Scientist: An arginine on a helix, with a tyrosine one turn away, stands out at the site on our target, an Rrf2 family transcriptional regulator from the Parcubacteria group. The binder is an antibody Fv, numbered sequentially along VH and along VL.

The target sequence is: MKFSTKAEYGLRAIMHLADSDEPVSLASIAKIENISLAYLERIFAMLKKADLITSFKGVQGGYILSKPANQVNVAEIVQALEGELYKIDCAECNVTCCKVHPVWQKLYEQIDSTLNSITLKDLI

The starting design is: VH: QVQLVQSGAEVKKPGSSVKVSCKASGGTFRDYAIHWVRQAPGQGLEWMGIIDPYRDEIYYNQRFKGRVTITADESTSTAYMELSSLRSEDTAVYYCARILFVHQPDSGLAVWGQGTLVTVSS VL: DIVMTQTPLSLSVTPGQPASISCRSSQSTDNDDEFIYVHWYLQKPGQSPQLLIYEESTRFSGVPDRFSGSGSGTDFTLKISRVEAEDVGVYYCMQSSESLSTFGQGTKLEIK

Structure prediction before any mutation:
């Protein structure tokens, strides 16, 4: 299984907020992570839409977590950036595909459970 | 100091294949996707496809309908583009180009090879 | 599926005067689910293309500040505030999304 680059860099970027007592600028994160500022802005827009981060006004702009790091689980971040990890439409799936569907559903439920058990605080 | 050096010009007959190489120096080969772009004489740039070694992904412009095969050899830091079933309209300069930001295949194409002229004539 | 339409296709400019090149995408870059970028290139006569502007408005390293990019949604513009003789060549916009890219037709810039 492979998560998107958005999820990888989104998680790496939000860790900079969890590791800081003060608002963090996107420019500083983009420099540290060696990614474009535009890419990071789009990732943070998704995180903000999910209410995981809060922005502050200013020339450079800054962000903090919307809640304490021990209350933000990795599942919320991955969901904000990846959407649904697994879905099946049996109307577009043959009989054999539908019969093996419970195997994949079980797997993804375990992945979701695992991600829900990990908080940003656990990664500091 | 990043450079992309392509293989030399080729003359091919219709129906044959050509394989153009693109050797990358500077930086970590696996971190940077390589795009392939061609330009027929007097015409604009046409995107052909991309290889992303970081994600082990390859995508093609569907216009070529399976005639293009893009590969890479990480041990030699070299990407390859093979175009099969050549036609006279495939006469063009073929470029490889490397992305600007690591792991961002949609970033701008910051480094370009010198181009490889492929001439298809009977 | 994506079409990038450039206007004009040819442009003749007196040295020192401004130039403006437009690029229109058939698909909007205002998309929360899919990151879409527009880049600009110059191909000088007899040379490989070179990156000018990436991600709509950011100048690539070494590009003179007389070049600027702007735009969002479906409409993007490259501007040259004062055209110089070295600016002759063909300008291309390119849209990239999900590892797929599409070039515009090109705009040939000549000195009058």
């Amino acid at each position: 299984m492979k998560f998107s680059t958005k999820a990888e860099y989104g998680l790496r970027a939000i860790m900079h907020l969890a590791d800081s007592d003060e608002p963090v600028s996107l420019a500083s994160i983009a420099k540290i992570e060696n990614i474009s500022l535009a890419y990071l802005e789009r990732i943070f827009a998704m995180l903000k839409k999910a209410d995981l981060i809060t922005s502050f006004k200013g020339v450079q702009g800054g962000y903090i977590l919307s809640k304490p790091a021990n209350q933000v689980n990795v599942a919320e971040i991955v969901q904000a950036l990846e959407g649904e990890l697994y879905k099946i439409d049996c109307a577009e799936c043959n009989v054999t595909c539908c019969k093996v569907h419970p195997v994949w559903q079980k797997l993804y439920e375990q992945i979701d459970s695992t991600l829900n058990s990990i908080t940003l605080k656990d990664l500091i | 100091q990043v450079q992309l050096v392509q293989s030399g010009a080729e003359v091919k007959k219709p129906g044959s294949s050509v394989k153009v190489s693109c050797k990358a120096s500077g930086g970590t080969f696996r971190d940077y996707a390589i795009h392939w772009v061609r330009q027929a004489p007097g015409q604009g740039l046409e995107w052909m496809g991309i290889i992303d070694p970081y994600r082990d992904e390859i995508y093609y412009n569907q216009r070529f309908k399976g005639r293009v095969t893009i590969t890479a050899d990480e041990s030699t830091s070299t990407a390859y583009m093979e175009l099969s079933s050549l036609r006279s309209e495939d006469t063009a300069v073929y470029y490889c180009a490397r992305i600007l930001f690591v792991h961002q295949p949609d970033s701008g194409l910051a480094v370009w090879g010198q181009g490889t002229l492929v001439t298809v004539s009977s | 599926d994506i079409v990038m339409t450039q206007t004009p296709l040819s442009l003749s400019v007196t040295p020192g005067q401004p130039a403006s090149i437009s690029c229109r995408s058939s698909q909007s870059t205002d998309n929360d689910d899919e990151f879409i970028y527009v880049h600009w290139y110059l191909q000088k006569p007899g040379q490989s293309p070179q990156l000018l502007i990436y991600e709509e408005s950011t100048r690539f390293s070494g590009v003179p500040d007389r070049f600027s990019g702007s735009g969002s949604g479906t409409d993007f513009t490259l501007k040259i505030s004062r055209v110089e003789a070295e600016d002759v060549g063909v300008y291309y916009c390119m849209q990239s999304s999900e590892s797929l890219s599409t070039f515009g037709q090109g705009t040939k810039l000549e000195i009058k």

Colleague: Every structure and outcome we discuss comes from computation, and none from experiment. Each variant is compared with the template, the best design up to that point. Our first template is the starting design, which has no reliable placement on the target.

Scientist: Does VL E55L, in CDR-L2, compromise recognition of the target?

Colleague: Yes, predicted recognition suffers, so the template stays. The change trades a carboxylate for a hydrophobic branch, but neither design docks convincingly, so contacts cannot explain the loss.

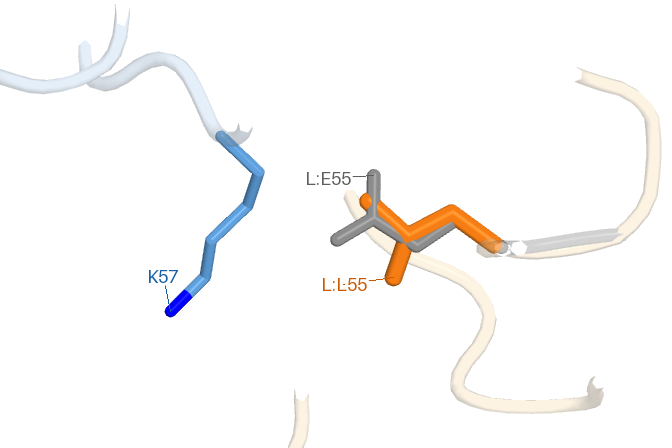
VL E55L near target Lys57, with the old binder laid onto the new pose, the old side chain gray, the new one orange and the target residue blue. In every panel, a dashed line is a polar contact in that particular model; the text counts only contacts that most of the models share.

Scientist: Any binding penalty from VH Q104L in CDR-H3 together with VL Y37Q in CDR-L1?

Colleague: Yes, a penalty is predicted, and neither change is kept. One loop loses a polar amide while the other gains one in place of an aromatic ring. The pose remains uncertain, and the two effects cannot be separated.

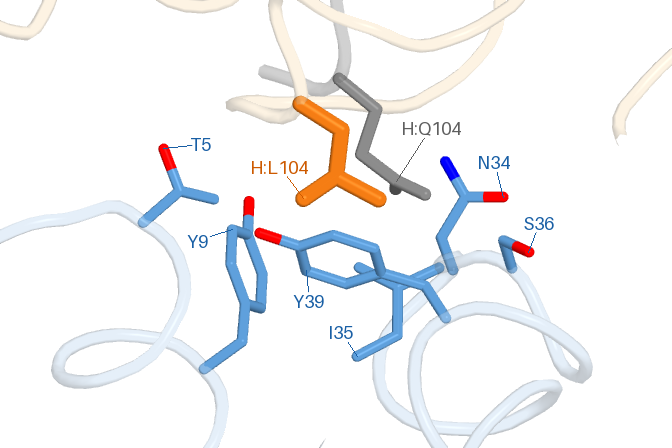
VH Q104L with target Thr5, Tyr9, Asn34, Ile35, Ser36 and Tyr39.

Scientist: Would VH R55W in CDR-H2, paired with VL Y37L, be considered affinity-maturing?

Colleague: No, the pair erodes predicted affinity and is dropped. A flexible positive side chain becomes a bulky indole, and a phenol becomes a smaller aliphatic group. There is still no dependable pose to show which matters.

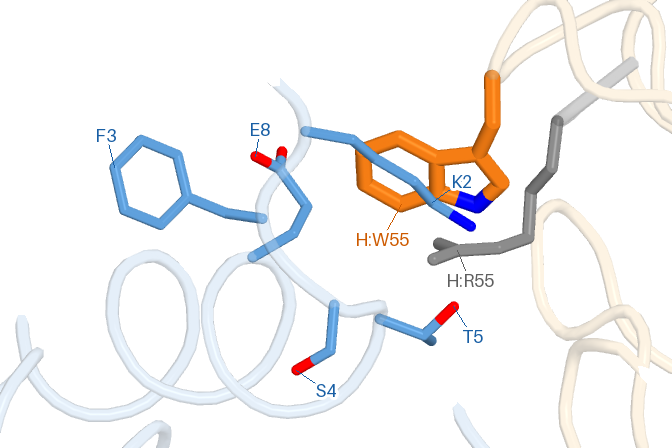
VH R55W with target Lys2, Phe3, Ser4, Thr5 and Glu8.

Scientist: Does VH V102P, in CDR-H3, compromise recognition?

Colleague: No, modelled recognition improves, and this variant becomes the template. The Fv now takes up a credible pose, with VH Pro102 resting against Asn34 in a target loop. Proline restricts its own backbone, so it may hold CDR-H3 in a shape that suits the site.

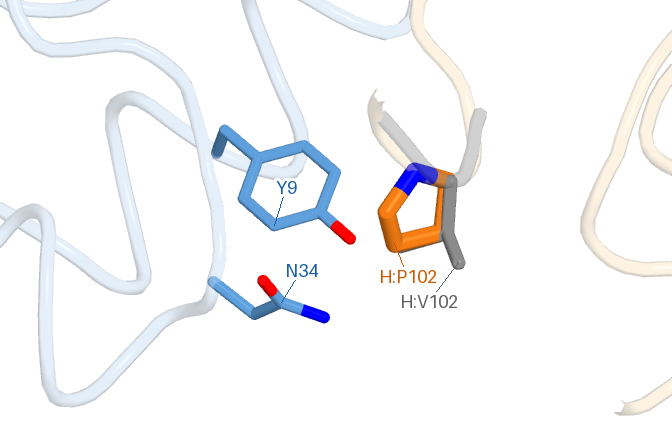
VH V102P with target Tyr9 and Asn34.

Scientist: Is there a binding penalty from VL F35Y, in CDR-L1?

Colleague: Yes, a large one is predicted, so phenylalanine stays. In the template, VL Phe35 lies against target Lys6, Tyr39, Arg42, Ile43 and Met46, all on helices. With tyrosine, the whole pose becomes uncertain. Those target side chains, including the carbon stems of lysine and arginine, offer a largely nonpolar surface. An added hydroxyl may crowd it, or be buried without a hydrogen-bond partner.

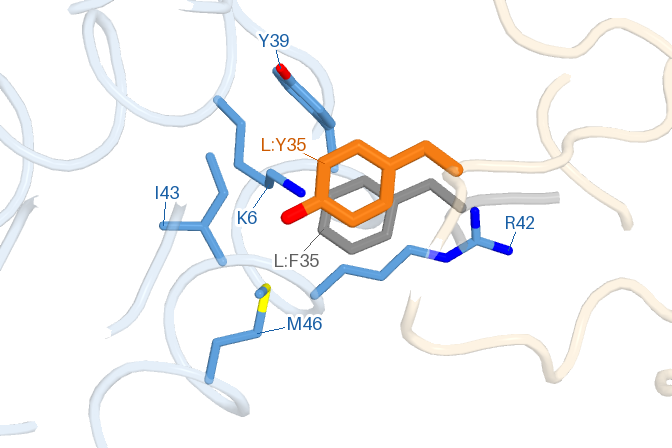
VL F35Y with target Lys6, Tyr39, Arg42, Ile43 and Met46.

Scientist: Would VH F101L, in CDR-H3, count as an affinity-maturing change?

Colleague: No, computed affinity falls sharply, and the template stands. VH Phe101 covers target Ile35 and Ser36, just along the loop from Asn34. The leucine variant cannot be placed reliably. Leucine is hydrophobic too, which suggests that this spot needs the reach or flat face of the ring.

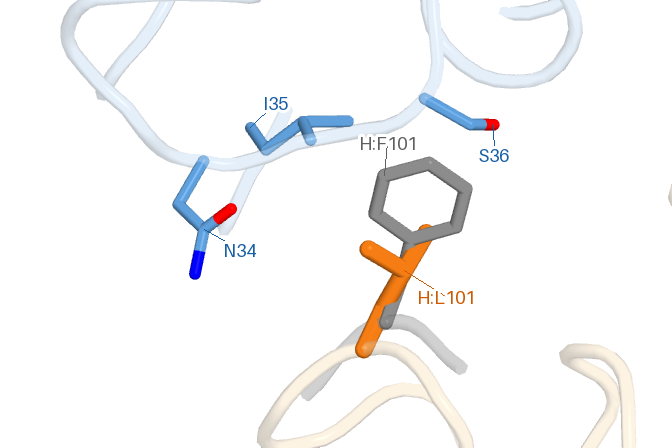
VH F101L with target Asn34, Ile35 and Ser36.

Scientist: Do VH H103M, in CDR-H3, and VL F35E together compromise recognition?

Colleague: Yes, predicted recognition is badly compromised, and both are discarded. In the template, VH His103 touches and hydrogen-bonds to target Tyr9, while VL Phe35 occupies its helical patch. The variant has no trustworthy pose. Methionine is a poor substitute in that hydrogen bond, and glutamate would bring a charge onto nonpolar surface, so either or both could be responsible.

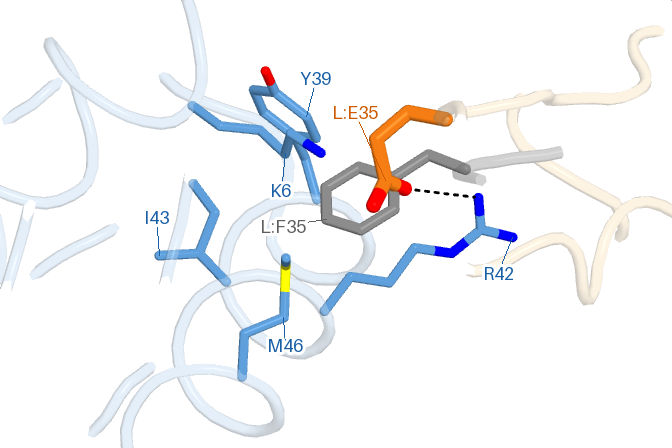
VL F35E with target Lys6, Tyr39, Arg42, Ile43 and Met46.

Scientist: Any binding penalty from combining VH R55K and VH P102L?

Colleague: Yes, a penalty is expected, so the template keeps its arginine and proline. VH Arg55 has hydrogen bonds involving backbone atoms with target Lys2 and Phe3, and VH Pro102 meets target Asn34. After the changes, the docking is unresolved. Lysine keeps the charge but lacks arginine's spread of donors, and leucine releases the backbone restraint. This variant cannot tell those explanations apart.

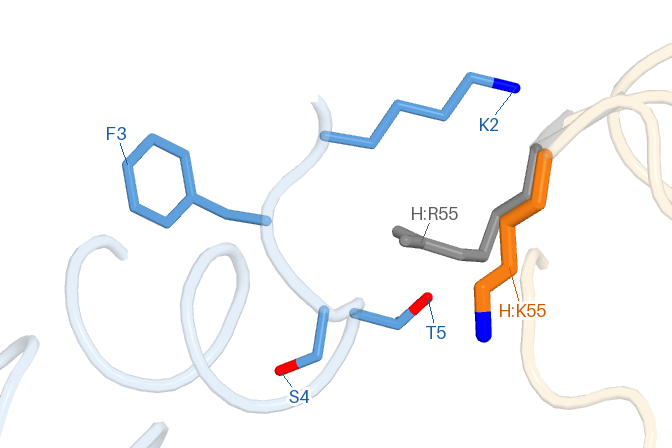
VH R55K with target Lys2, Phe3, Ser4 and Thr5.

Scientist: Would VL Y37F be considered an affinity-maturing change?

Colleague: Yes, it matures predicted affinity by a wide margin and gives us a new template. VL Tyr37 leans only on target Arg42, whereas phenylalanine also reaches Ala38 and Tyr39. Removing the hydroxyl probably lets the ring settle against that helix. The earlier glutamine and leucine remove the ring as well, though each comes with a second change.

Contacts shift elsewhere too. Backbone hydrogen bonds appear between VH Pro102 and target Tyr9, and between VL Asp32 and target Lys6. VH Gln104 trades its contact with target Ile35 for one with Tyr9, and VH His103 loses its hydrogen bond to that tyrosine.

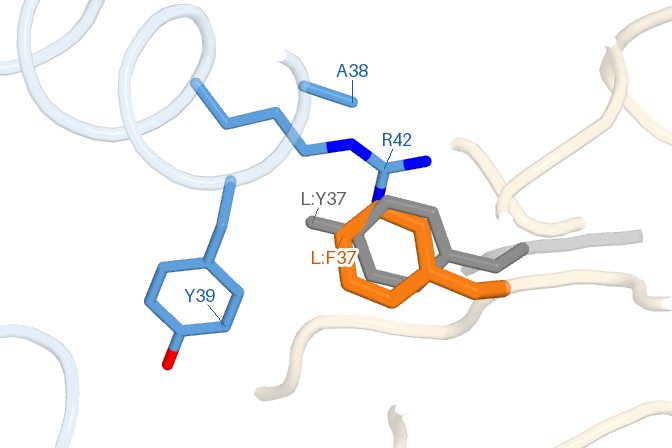
VL Y37F with target Ala38, Tyr39 and Arg42.

Scientist: Does VL F35L compromise recognition of the target?

Colleague: Yes, modelled recognition weakens, and the change is not kept. Leucine still meets target Lys6, Tyr39 and Arg42, but loses Ile43 and Met46. New polar contacts form elsewhere, including a salt bridge from VL Asp32 to target Lys49, yet they apparently do not repay the lost hydrophobic packing.

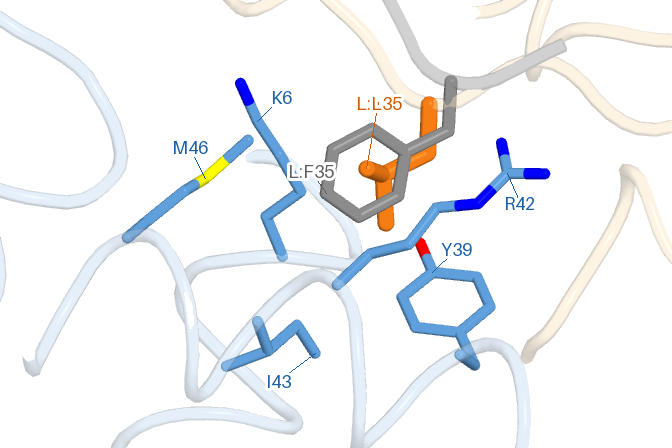
VL F35L with target Lys6, Tyr39, Arg42, Ile43 and Met46.

Scientist: Any binding penalty from VL F60A, in CDR-L2?

Colleague: None is predicted, and no bonus either, so the template is unchanged. Neither phenylalanine nor alanine makes lasting contact with the target here, which is probably why the ring is dispensable. VH Tyr54 stops resting against target Glu8, at no evident cost.

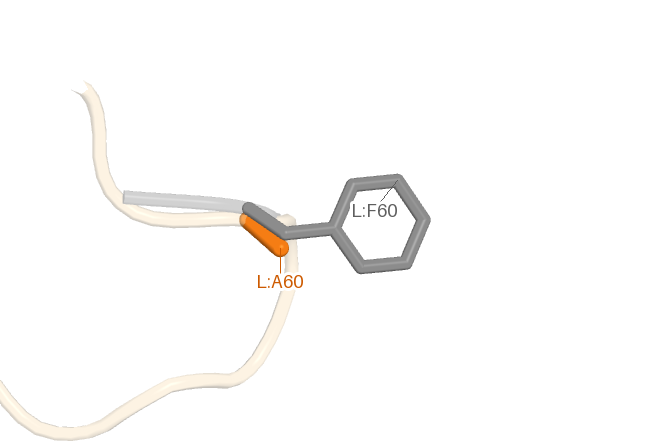
VL F60A, with no target residue close enough to be drawn.

Scientist: Would VL D33E in CDR-L1 plus VL E56Q in CDR-L2 mature affinity?

Colleague: No, computed affinity stays about flat, and neither is carried forward. Either acid at VL position 33 makes a backbone hydrogen bond with target Lys6, so side-chain length seems to matter little to that bond. Neutral VL Gln56 gives up the salt bridge to target Arg42, while VL Asn31 gains a backbone hydrogen bond to the same arginine. The bridge may be worth little, or its loss may be offset.

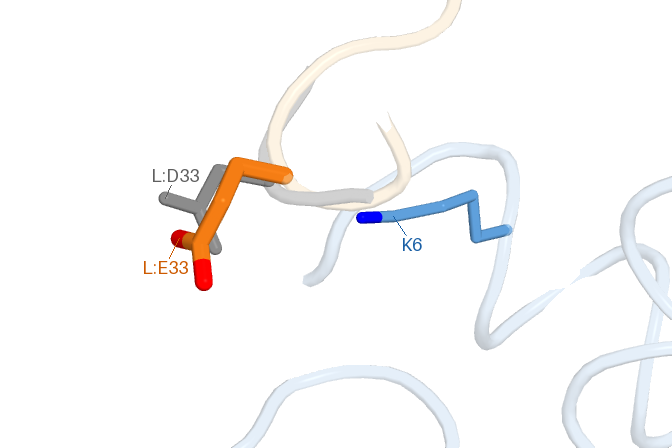
VL D33E with target Lys6.

Scientist: Do VL E55S and VL E56D together compromise recognition?

Colleague: No, predicted recognition is essentially unaffected, and we keep the same template. VL Glu55 hydrogen-bonds to target Ser36 and sits against Ala38, while the shorter serine only grazes them. VL Asp56 preserves the salt bridge to target Arg42. Elsewhere, VH Phe101 picks up target Asn34, and VH Tyr54 loses its packing against target Glu8. This part of CDR-L2 seems to tolerate shorter polar side chains.

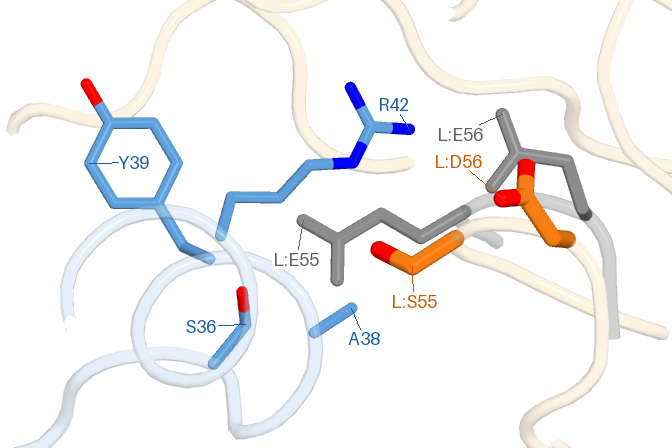
VL E55S and VL E56D with target Ser36, Ala38, Tyr39 and Arg42.

Scientist: Any binding penalty from VH D52I in CDR-H2 with VL I36T in CDR-L1?

Colleague: None; the prediction is a bonus, and both changes enter the template. VH position 52 has no persistent target contact before or after, and VL position 36 keeps its backbone hydrogen bond to target Arg42, so their own contacts do not explain the gain.

Their surroundings do rearrange. VH His103 moves its packing from target Tyr9 to Glu8, VL Asn31 gains a backbone hydrogen bond to target Arg42, and VL Glu98 gains a hydrogen bond to target Thr5. VH Tyr54 loses its packing against target Glu8, and VH Gln104 its hydrogen bond to the backbone of target Ser36. An indirect effect on loop shape is plausible, but neither change can be credited alone.

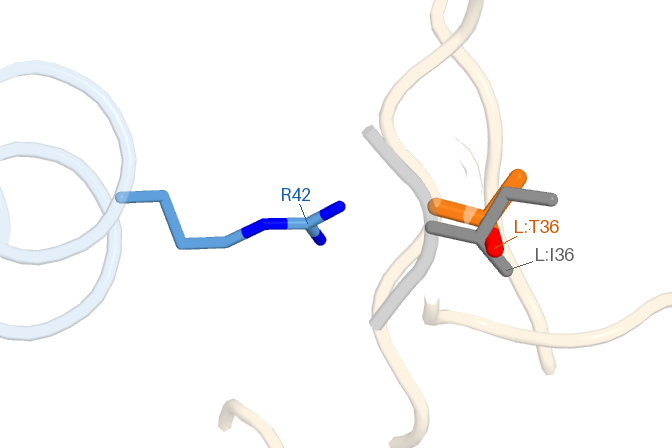
VL I36T with target Arg42.

Scientist: Would VL F35P be considered an affinity-maturing change?

Colleague: No, it erodes expected affinity and is set aside. In this template, VL Phe35 contacts target Lys6, Tyr39, Arg42 and Met46, and proline retains only Tyr39. The backbone hydrogen bond from VL Asn31 to target Arg42 also disappears. Proline is probably too small to span the patch and may bend the loop. Gains elsewhere, including a salt bridge from VL Glu56 to target Arg42, do not appear to compensate.

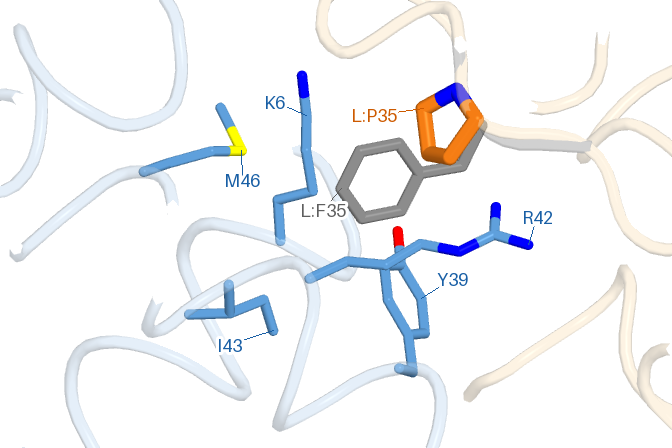
VL F35P with target Lys6, Tyr39, Arg42, Ile43 and Met46.

Scientist: Which design comes out best overall?

Colleague: The one carrying VH D52I, VH V102P, VL I36T and VL Y37F. It is predicted to bind far better than the starting design, although confidence in its modelled interface is only moderate.

Its sequence is: VH: QVQLVQSGAEVKKPGSSVKVSCKASGGTFRDYAIHWVRQAPGQGLEWMGIIIPYRDEIYYNQRFKGRVTITADESTSTAYMELSSLRSEDTAVYYCARILFPHQPDSGLAVWGQGTLVTVSS VL: DIVMTQTPLSLSVTPGQPASISCRSSQSTDNDDEFTFVHWYLQKPGQSPQLLIYEESTRFSGVPDRFSGSGSGTDFTLKISRVEAEDVGVYYCMQSSESLSTFGQGTKLEIK

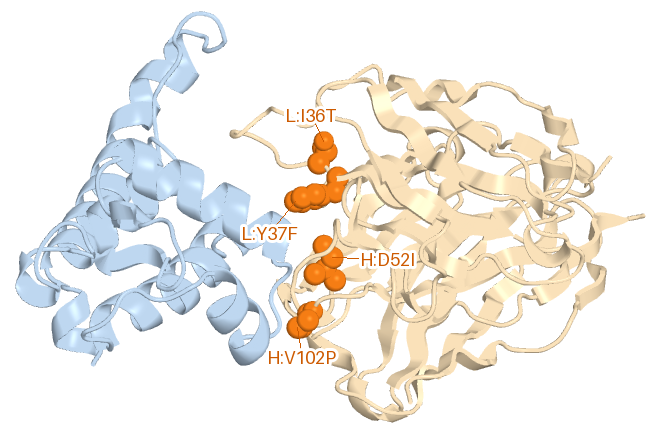
The whole final complex, with the target pale blue, the binder pale orange and the side chains that differ from the start as orange spheres.

Scientist: So what does this target want from a binder?

Colleague: The predictions favor two phenylalanines in CDR-L1, VL Phe35 and Phe37, against the target helix bearing Tyr39 and Arg42, with VL Phe35 also reaching target Lys6 and Met46. Around them, the loop holds target Lys6 and Arg42 through backbone hydrogen bonds, and VL Asp32 adds a salt bridge to that arginine.

In CDR-H3, they favor an aromatic ring at VH position 101 and a proline at 102, set against the target loop from Asn34 to Ser36. VH His103 and Gln104 meet target Glu8 and Tyr9, respectively, while VH Tyr54, VH Arg55 and VL Glu98 supply hydrogen bonds near the target's N-terminus, though no variant isolates their worth. There appears to be more freedom at VL position 60, and among polar side chains at VL 55 and 56.

The predictions argue against leucine at VH 101 or VL 55, against a smaller side chain at VL 35 and probably a charged one, and against a hydroxyl on the ring at either VL 35 or VL 37.